Student: The target is a GHMP kinase C-terminal domain-containing protein from Chloroflexota.

Target sequence: MTLVIGDTGIASPTSVTVGDVRRGWQAEPQRYETIFDAVGRIVYAARDAVQSGDVAALGRLMDENHALLHEMGVSSVELDRLCAAARQAGALGAKLSGGGRGGNMIALAREAEVESVEQALTAAGARRVVTTVVEPKQN

Starting nanobody: QVQLQESGGGLVQPGGSLRLSCAASGSISIFTFMGWYRQAPGKQRELVAAIISSGITAYADSVKGRFTISRDNAKNTVYLQMNSLKPEDTAVYYCTAYDVRRGEYYWGQGTQVTVSS

Modelled complex:
């Protein structure tokens, strides 16, 4: 499977984003706790998808993860735009990566769609695009 | 243009039930996230229930066991079944949806739910 990484070129220190989430959690603890529970269940499902090689399921779980991170206020207009562009270009799924609010996103793509995804990320404003091949572990 | 339209609100006595519906128009995409928020006068809005495309659901503690969220992807519709309603459930209820393919988040206009004797 192949990961295409898009960099927004916008720096947002992880400590700032974590601080914003903490302040939101302190103000609305039930909202964030509810979202965290759902994220946890997605993480278990994603582990199973990786172990079984179900890249289509992994793509869907990445999209769901991104939507929940958006609900937590971790995403940005730029990250949402890049993720949407990657998916419209044929990515199986896309999500923000790292601390959010700037920084990077990752897209999961089959080999045949990698070039389309790279071009879509550049056209949508990614400052840098990096592609890496990830091989499933044996056993 | 995607639009979300809530229905099913109204006046109900404590202990009663209501079923809210939210239909999406202008899109045939399955939304990755759909949810219900509510806002009582003078309070901040709060997330009541959420459902994601895989079927995973989440609820605020204040409504667990009384409210059930479900979705009908063929109709592009999300539902909120509200049982054992209490006066503190009185609020405007808003439907939301997130379309990852467009990177767009949508809100409905809201439907009033009033729980009063």
């Amino acid at each position: 499977m192949t990961l295409v990484i898009g960099d927004t070129g916008i720096a947002s220190p992880t400590s700032v984003t974590v601080g914003d989430v903490r302040r939101g959690w302190q103000a609305e603890p039930q909202r964030y706790e509810t979202i965290f529970d759902a994220v946890g269940r997605i993480v278990y499902a994603a582990r199973d998808a990786v172990q079984s090689g179900d890249v289509a399921a992994l793509g869907r779980l990445m999209d769901e993860n991104h939507a929940l991170l958006h609900e937590m206020g971790v995403s940005s207009v730029e990250l949402d735009r890049l993720c949407a562009a990657a998916r419209q270009a044929g990515a199986l799924g896309a999500k923000l990566s790292g601390g959010g609010r700037g920084g990077n996103m990752i897209a999961l793509a089959r080999e045949a769609e990698v070039e389309s995804v790279e071009q879509a990320l550049t056209a949508a404003g990614a400052r840098r695009v990096v592609t890496t091949v990830v091989e499933p572990k044996q056993n | 243009q995607v639009q979300l339209q809530e229905s099913g609100g109204g006046l109900v006595q404590p202990g009663g039930s209501l079923r809210l519906s939210c239909a999406a128009s202008g899109s045939i995409s399955i939304f990755t996230f759909m949810g219900w928020y509510r806002q009582a006068p003078g309070k901040q809005r709060e997330l009541v229930a959420a459902i994601i495309s895989s079927g995973i659901t989440a609820y605020a503690d204040s409504v667990k066991g009384r409210f059930t969220i479900s979705r009908d992807n063929a109709k592009n519709t999300v539902y909120l079944q509200m049982n054992s309603l209490k006066p503190e459930d009185t609020a405007v209820y808003y439907c939301t949806a997130y379309d990852v393919r467009r990177g767009e988040y949508y809100w409905g206009q809201g439907t009033q739910v009033t729980v009063s004797s």

Tutor: Every structure and binding outcome here is a computed prediction, not a measurement.

Student: Numbering each chain sequentially, the first trial is Y105Q, in the binder's CDR3. What happens?

Tutor: It is predicted to boost binding. The tyrosine lies against the target's H70 and E71 and hydrogen-bonds to E71. Glutamine keeps that bond and the H70 contact, while the binder's Y37 now rests against E71. A slimmer polar side chain may fit here more easily than a ring. This becomes the working design.

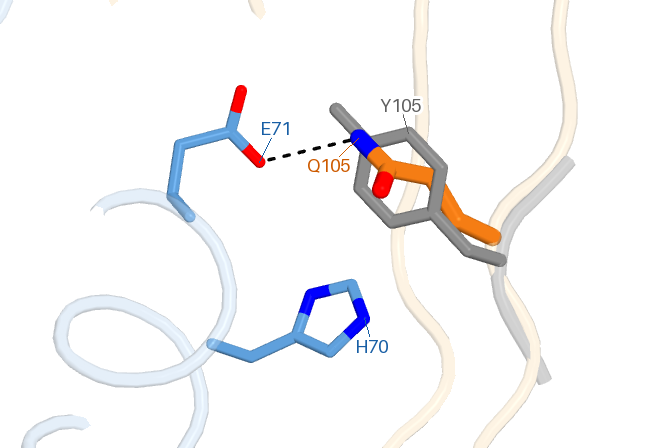
Y105Q beside target H70 and E71, with the old side chain gray, the new one orange and target residues blue. In every panel, a dashed line is a polar contact in that particular model; the text follows the consensus of the predictions, so the two can differ.

Student: What about T32N/G103E, in CDR1 and CDR3?

Tutor: The pair is predicted to diminish binding sharply, so it is dropped. Threonine sits against target D63, E64 and A67, which asparagine only grazes. E103 presses on target D80 and A84, and hydrogen bonds from binder Y98 to target D80 and binder R101 to target Q88 disappear. Placing two acids together may be costly, but neither substitution is tested alone.

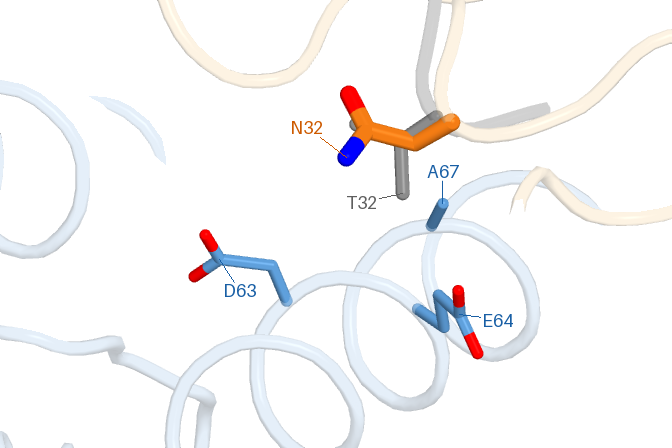
T32N with target D63, E64 and A67.

Student: How does I56A/Q105N fare?

Tutor: It is predicted to diminish binding greatly. I56, in CDR2, lies against target A38 and R41, whereas alanine makes no lasting contact. N105 still meets target H70 but loses the hydrogen bond to E71. Both side chains get shorter, so lost reach at either could matter. The working design stays as it is.

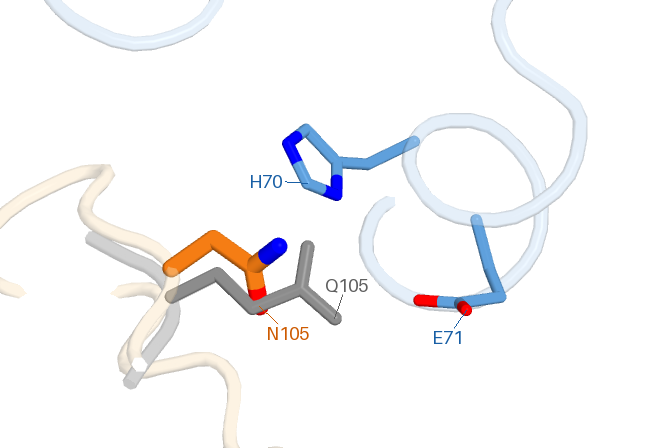
Q105N with target H70 and E71.

Student: And G103A on its own?

Tutor: Predicted binding is essentially unchanged. Glycine only skims target D80 and A84, and the added methyl group settles against D80. Binder Y98 loses its hydrogen bond to D80, while binder R101 gains one to the backbone of target R87. These changes may offset each other, or both may be minor. Glycine stays.

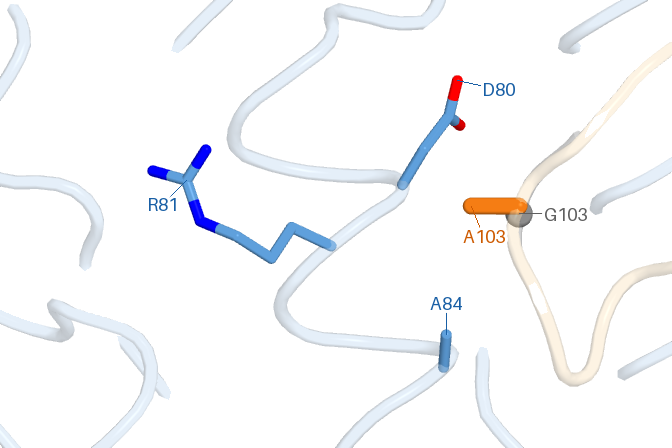
G103A with target D80, R81 and A84.

Student: What comes of F33N/Y59T, in CDR1 and CDR2?

Tutor: This trial is predicted to diminish binding severely and is set aside. In the working design, F33 covers target L68 and E71, and Y59 makes a backbone hydrogen bond to target T34. The variant cannot be placed reliably, so its contacts are unknown. Losing a ring that covers a leucine is a plausible cause, though Y59T may contribute.

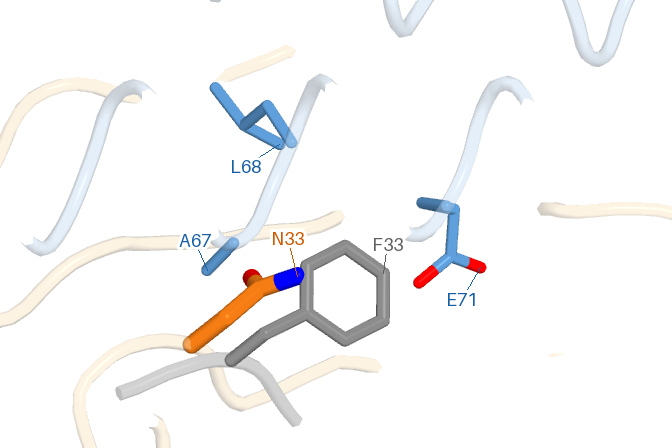
F33N with target A67, L68 and E71.

Student: What does V100K do in CDR3?

Tutor: It is predicted to diminish binding. Valine simply rests on target D63. Lysine forms a salt bridge with D63 and reaches target R87, adding a backbone hydrogen bond there. Elsewhere, binder T32 loses target A67, and binder Y59 loses its bond to target T34. Accommodating the longer side chain may disturb the wider fit, so valine is kept.

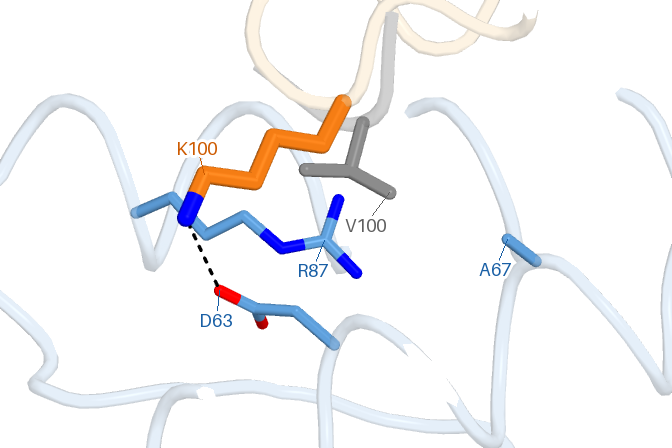
V100K with target D63, A67 and R87.

Student: And T32N/I52T, in CDR1 and CDR2?

Tutor: Together they are predicted to boost binding, and both join Y105Q in the working design. I52 lies against target I42, E64 and L68; threonine concentrates on E64 and hydrogen-bonds to it. N32 keeps only target D63, while binder I56 picks up target I42 and binder Y98 picks up target H66. A hydroxyl plausibly suits the acidic E64 better than a hydrocarbon does, but the gain belongs to the pair.

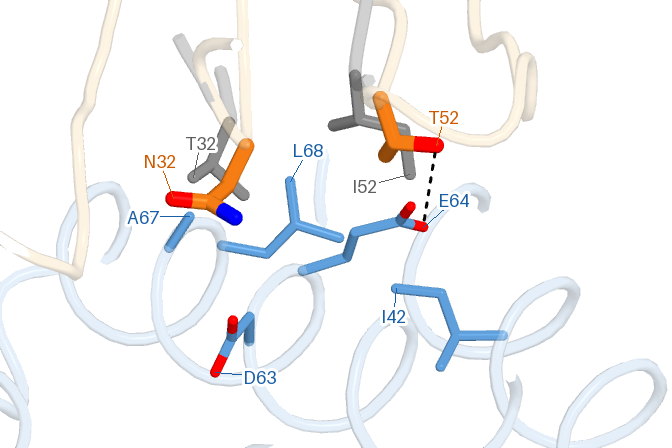
T32N/I52T with target I42, D63, E64, A67 and L68.

Student: Where does F33A/S53K lead?

Tutor: It is predicted to diminish binding steeply and is not kept. A33 touches target A67 but gives up the ring's contacts with L68 and E71. In CDR2, S53 hydrogen-bonds to target E64, which lysine hardly reaches despite its opposite charge. Binder L47 also leaves target T34 and I35, and binder I56 leaves target R41, suggesting a broad loosening.

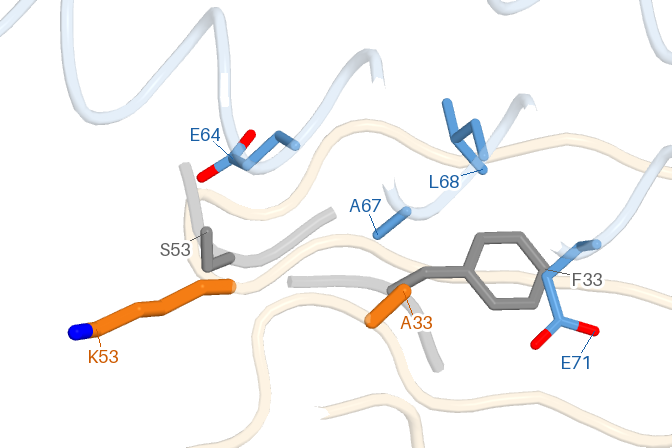
F33A/S53K with target E64, A67, L68 and E71.

Student: What is the outcome for N32R/I56K?

Tutor: These substitutions are predicted to diminish binding heavily. N32 rests against target D63, and I56 against target R41 and I42, but the variant has no dependable modelled position to compare. Lysine might be repelled by R41, or arginine might crowd its surroundings. Both ideas are inferences, and neither substitution is carried forward.

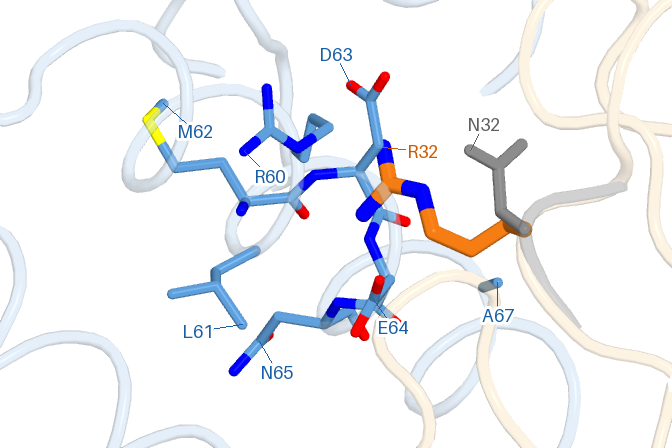
N32R, with the variant laid onto the earlier design's pose, among target R60, L61, M62, D63, E64, N65 and A67.

Student: How about Q105R?

Tutor: It is predicted to leave binding about the same. Glutamine now hydrogen-bonds to both target H70 and E71. Arginine stays against H70 and forms a salt bridge with E71, while binder Y98 slips off target H66. The charge pair seems to offer no net advantage over neutral hydrogen bonds, so Q105 remains.

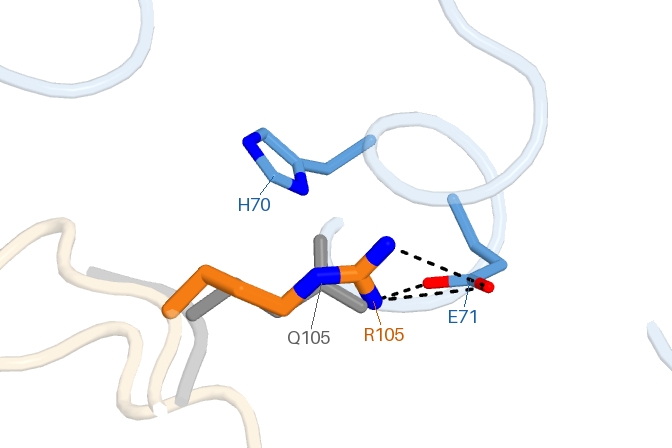
Q105R with target H70 and E71.

Student: And S53N?

Tutor: Predicted binding holds steady. The serine's hydrogen bond to target E64 gives way to a backbone bond, with asparagine lying against the same glutamate. Binder R101 also gains a bond to the backbone of target R87. Another small polar residue can apparently serve here, but the working design keeps serine.

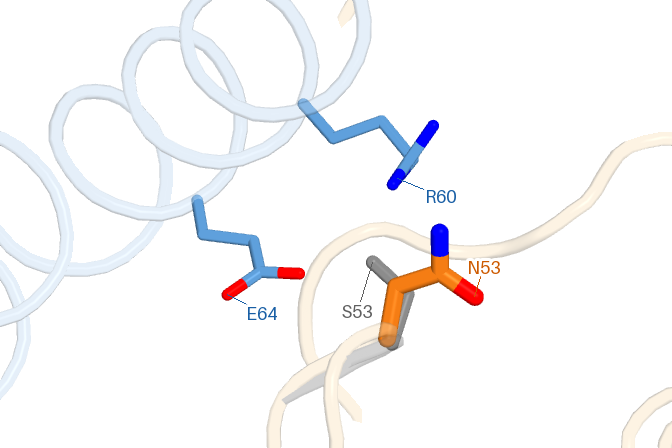
S53N with target R60 and E64.

Student: What happens with T52R/I56Y, both in CDR2?

Tutor: They are predicted to diminish binding by a wide margin. R52 abandons target E64 for a salt bridge with E71, a hydrogen bond to T34 and contact with L68. Y56 hydrogen-bonds to target R41 but loses I42. The binder shifts, separating its N32 from target D63 and its F33 from L68, and breaking its Y37 bond to E71. The larger side chains seem to make their contacts at the expense of the existing arrangement, and they are dropped.

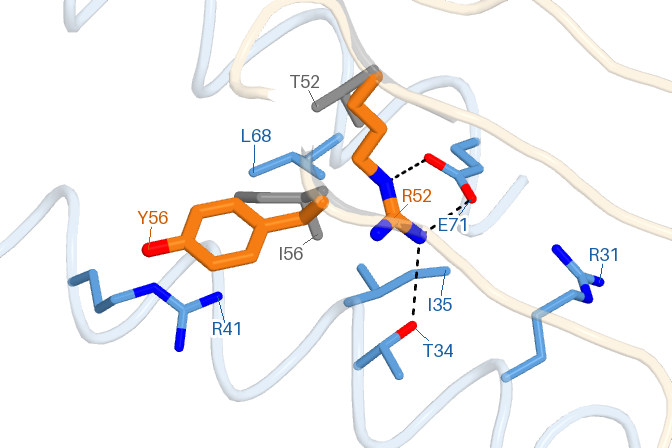
T52R/I56Y, with the old binder laid onto the new pose, beside target R31, T34, I35, R41, L68 and E71.

Student: What does S53N/A58Y give?

Tutor: The combination is predicted to diminish binding drastically and is discarded. A58, in CDR2, nestles against target T34 and A38, and S53 bonds to target E64; no trustworthy arrangement emerges for the variant. Because S53N alone is tolerated in this same working design, A58Y is the likely cause. Tyrosine probably cannot fit where a methyl group meets the target helix.

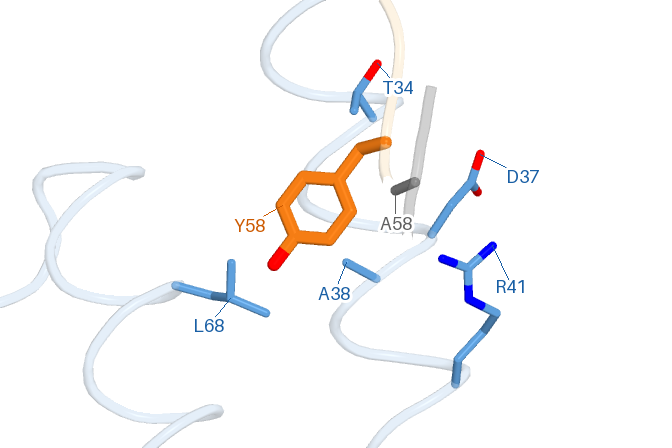
A58Y with target T34, D37, A38, R41 and L68.

Student: How does Q105S compare with the working design?

Tutor: Binding is predicted to stay level, and glutamine is retained. Serine keeps a hydrogen bond to target H70 but not to E71, and binder I56 gains contact with target A38. So the bond from position 105 to E71 looks dispensable. That casts suspicion on I56A in the earlier I56A/Q105N trial, without proving it responsible.

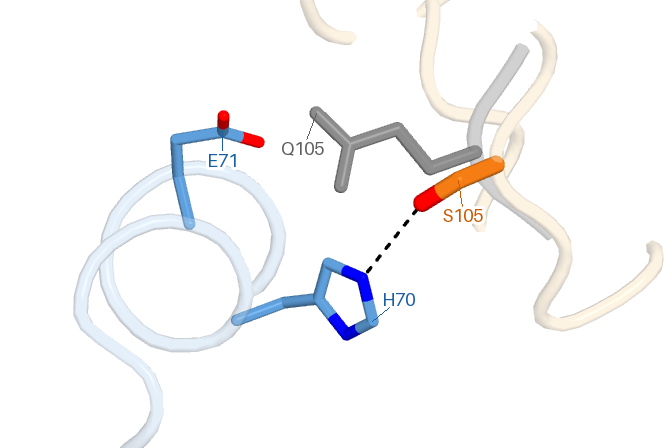
Q105S with target H70 and E71.

Student: And Y98S, in CDR3?

Tutor: This single substitution is predicted to diminish binding sharply. Tyrosine spreads across target H66, A67 and H70 and hydrogen-bonds to D80, while serine merely brushes A67. New contacts from binder V100 to target A67 and R87 do not compensate. Since G103A loses the D80 bond with little effect, the ring's broad contact probably matters more than its hydroxyl. Y98 stays.

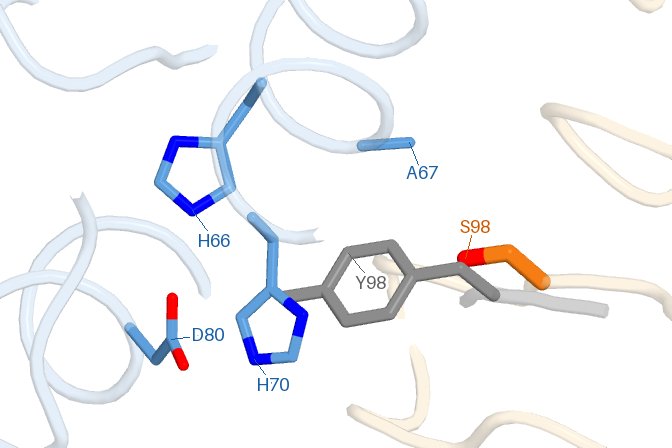
Y98S with target H66, A67, H70 and D80.

Student: What about F33Y/Y59A?

Tutor: No real change in binding is predicted, and the pair is not adopted. Y33 covers target L68 and E71 just as phenylalanine does, and binder position 59 only skims target T34 before and after. Compare the trials containing F33N and F33A: the pattern suggests that an aromatic ring matters at 33, although each includes a second substitution.

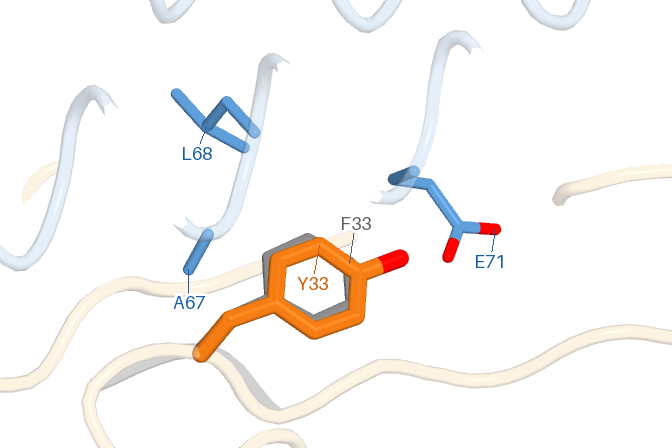
F33Y with target A67, L68 and E71.

Student: How does V100Q turn out?

Tutor: Glutamine is predicted to diminish binding, so valine remains. Where valine meets only target D63, glutamine hydrogen-bonds to it and to the backbone of target A94, and touches H66 and C83. Meanwhile, binder N32 loses D63 and binder Y98 loses H66. As with lysine, a longer polar residue gains contacts while others lose theirs, and it may also pay a price for shedding water.

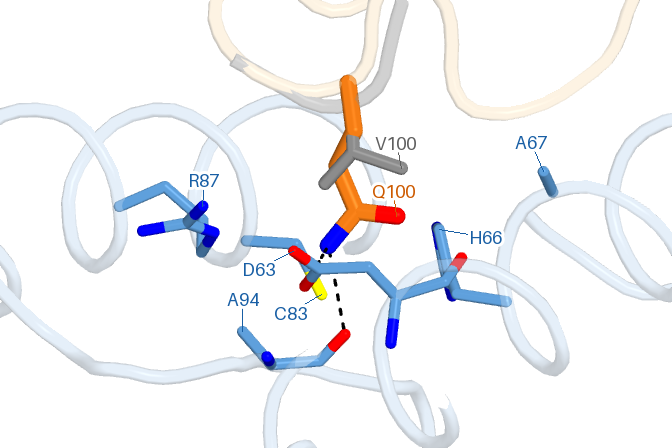
V100Q with target D63, H66, A67, C83, R87 and A94.

Student: And T52L/G103E?

Tutor: That pair is predicted to diminish binding and is not kept. Leucine lies against target I42, E64 and L68 but cannot make threonine's hydrogen bond to E64. E103 forms a salt bridge with target R87, yet sits close to the negative D80, and binder Y98 loses its hold on target D80 and H66. Either the missing hydroxyl or the repulsion could be responsible.

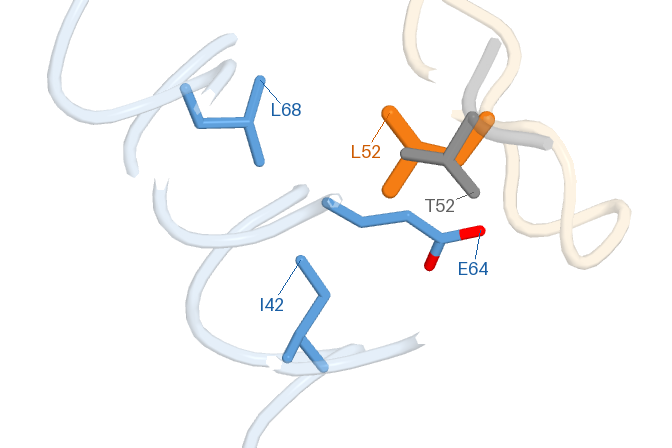
T52L with target I42, E64 and L68.

Student: Which design comes out best overall?

Tutor: The one carrying T32N/I52T/Y105Q. Together these substitutions are predicted to boost binding greatly over the start, and the interface is modelled with confidence.

Final sequence: QVQLQESGGGLVQPGGSLRLSCAASGSISIFNFMGWYRQAPGKQRELVAAITSSGITAYADSVKGRFTISRDNAKNTVYLQMNSLKPEDTAVYYCTAYDVRRGEQYWGQGTQVTVSS

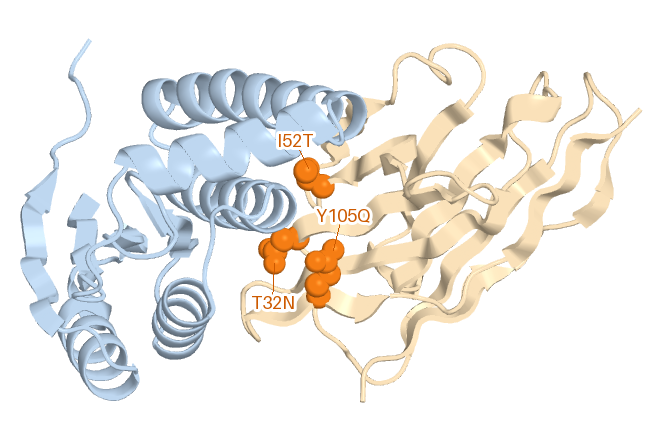
The whole final complex, with the target pale blue, the binder pale orange and the side chains that differ from the start as orange spheres.

Student: So what does this target want from a binder?

Tutor: The predictions favor aromatic rings against the target helix that runs through H66 to E71. The clearest case is binder Y98, over target H66, A67 and H70, followed by phenylalanine or tyrosine at binder position 33, over target L68 and E71. They also favor small polar groups around target E64, supplied by binder T52, S53 and S54, with asparagine tolerated at 53. At binder position 105, beside target H70, glutamine is preferred to tyrosine, and arginine or serine does about as well as glutamine. Binder N32 is supported only in combination with T52.

Compact nonpolar residues complete the modelled fit: binder I56 against target R41 and I42, binder A58 against target T34 and A38, and binder V100 against target D63. The framework's Y37 and L47 also contact the target, though no trial varies them.

The predictions argue against removing the rings, putting bulk at 58 or at 52 and 56 together, and placing long polar residues at 100. An acid at 103, next to target D80, is also suspect. An added salt bridge or hydrogen bond is not enough here: the favored side chains suit their own patch of the target while leaving the rest of the binder well seated.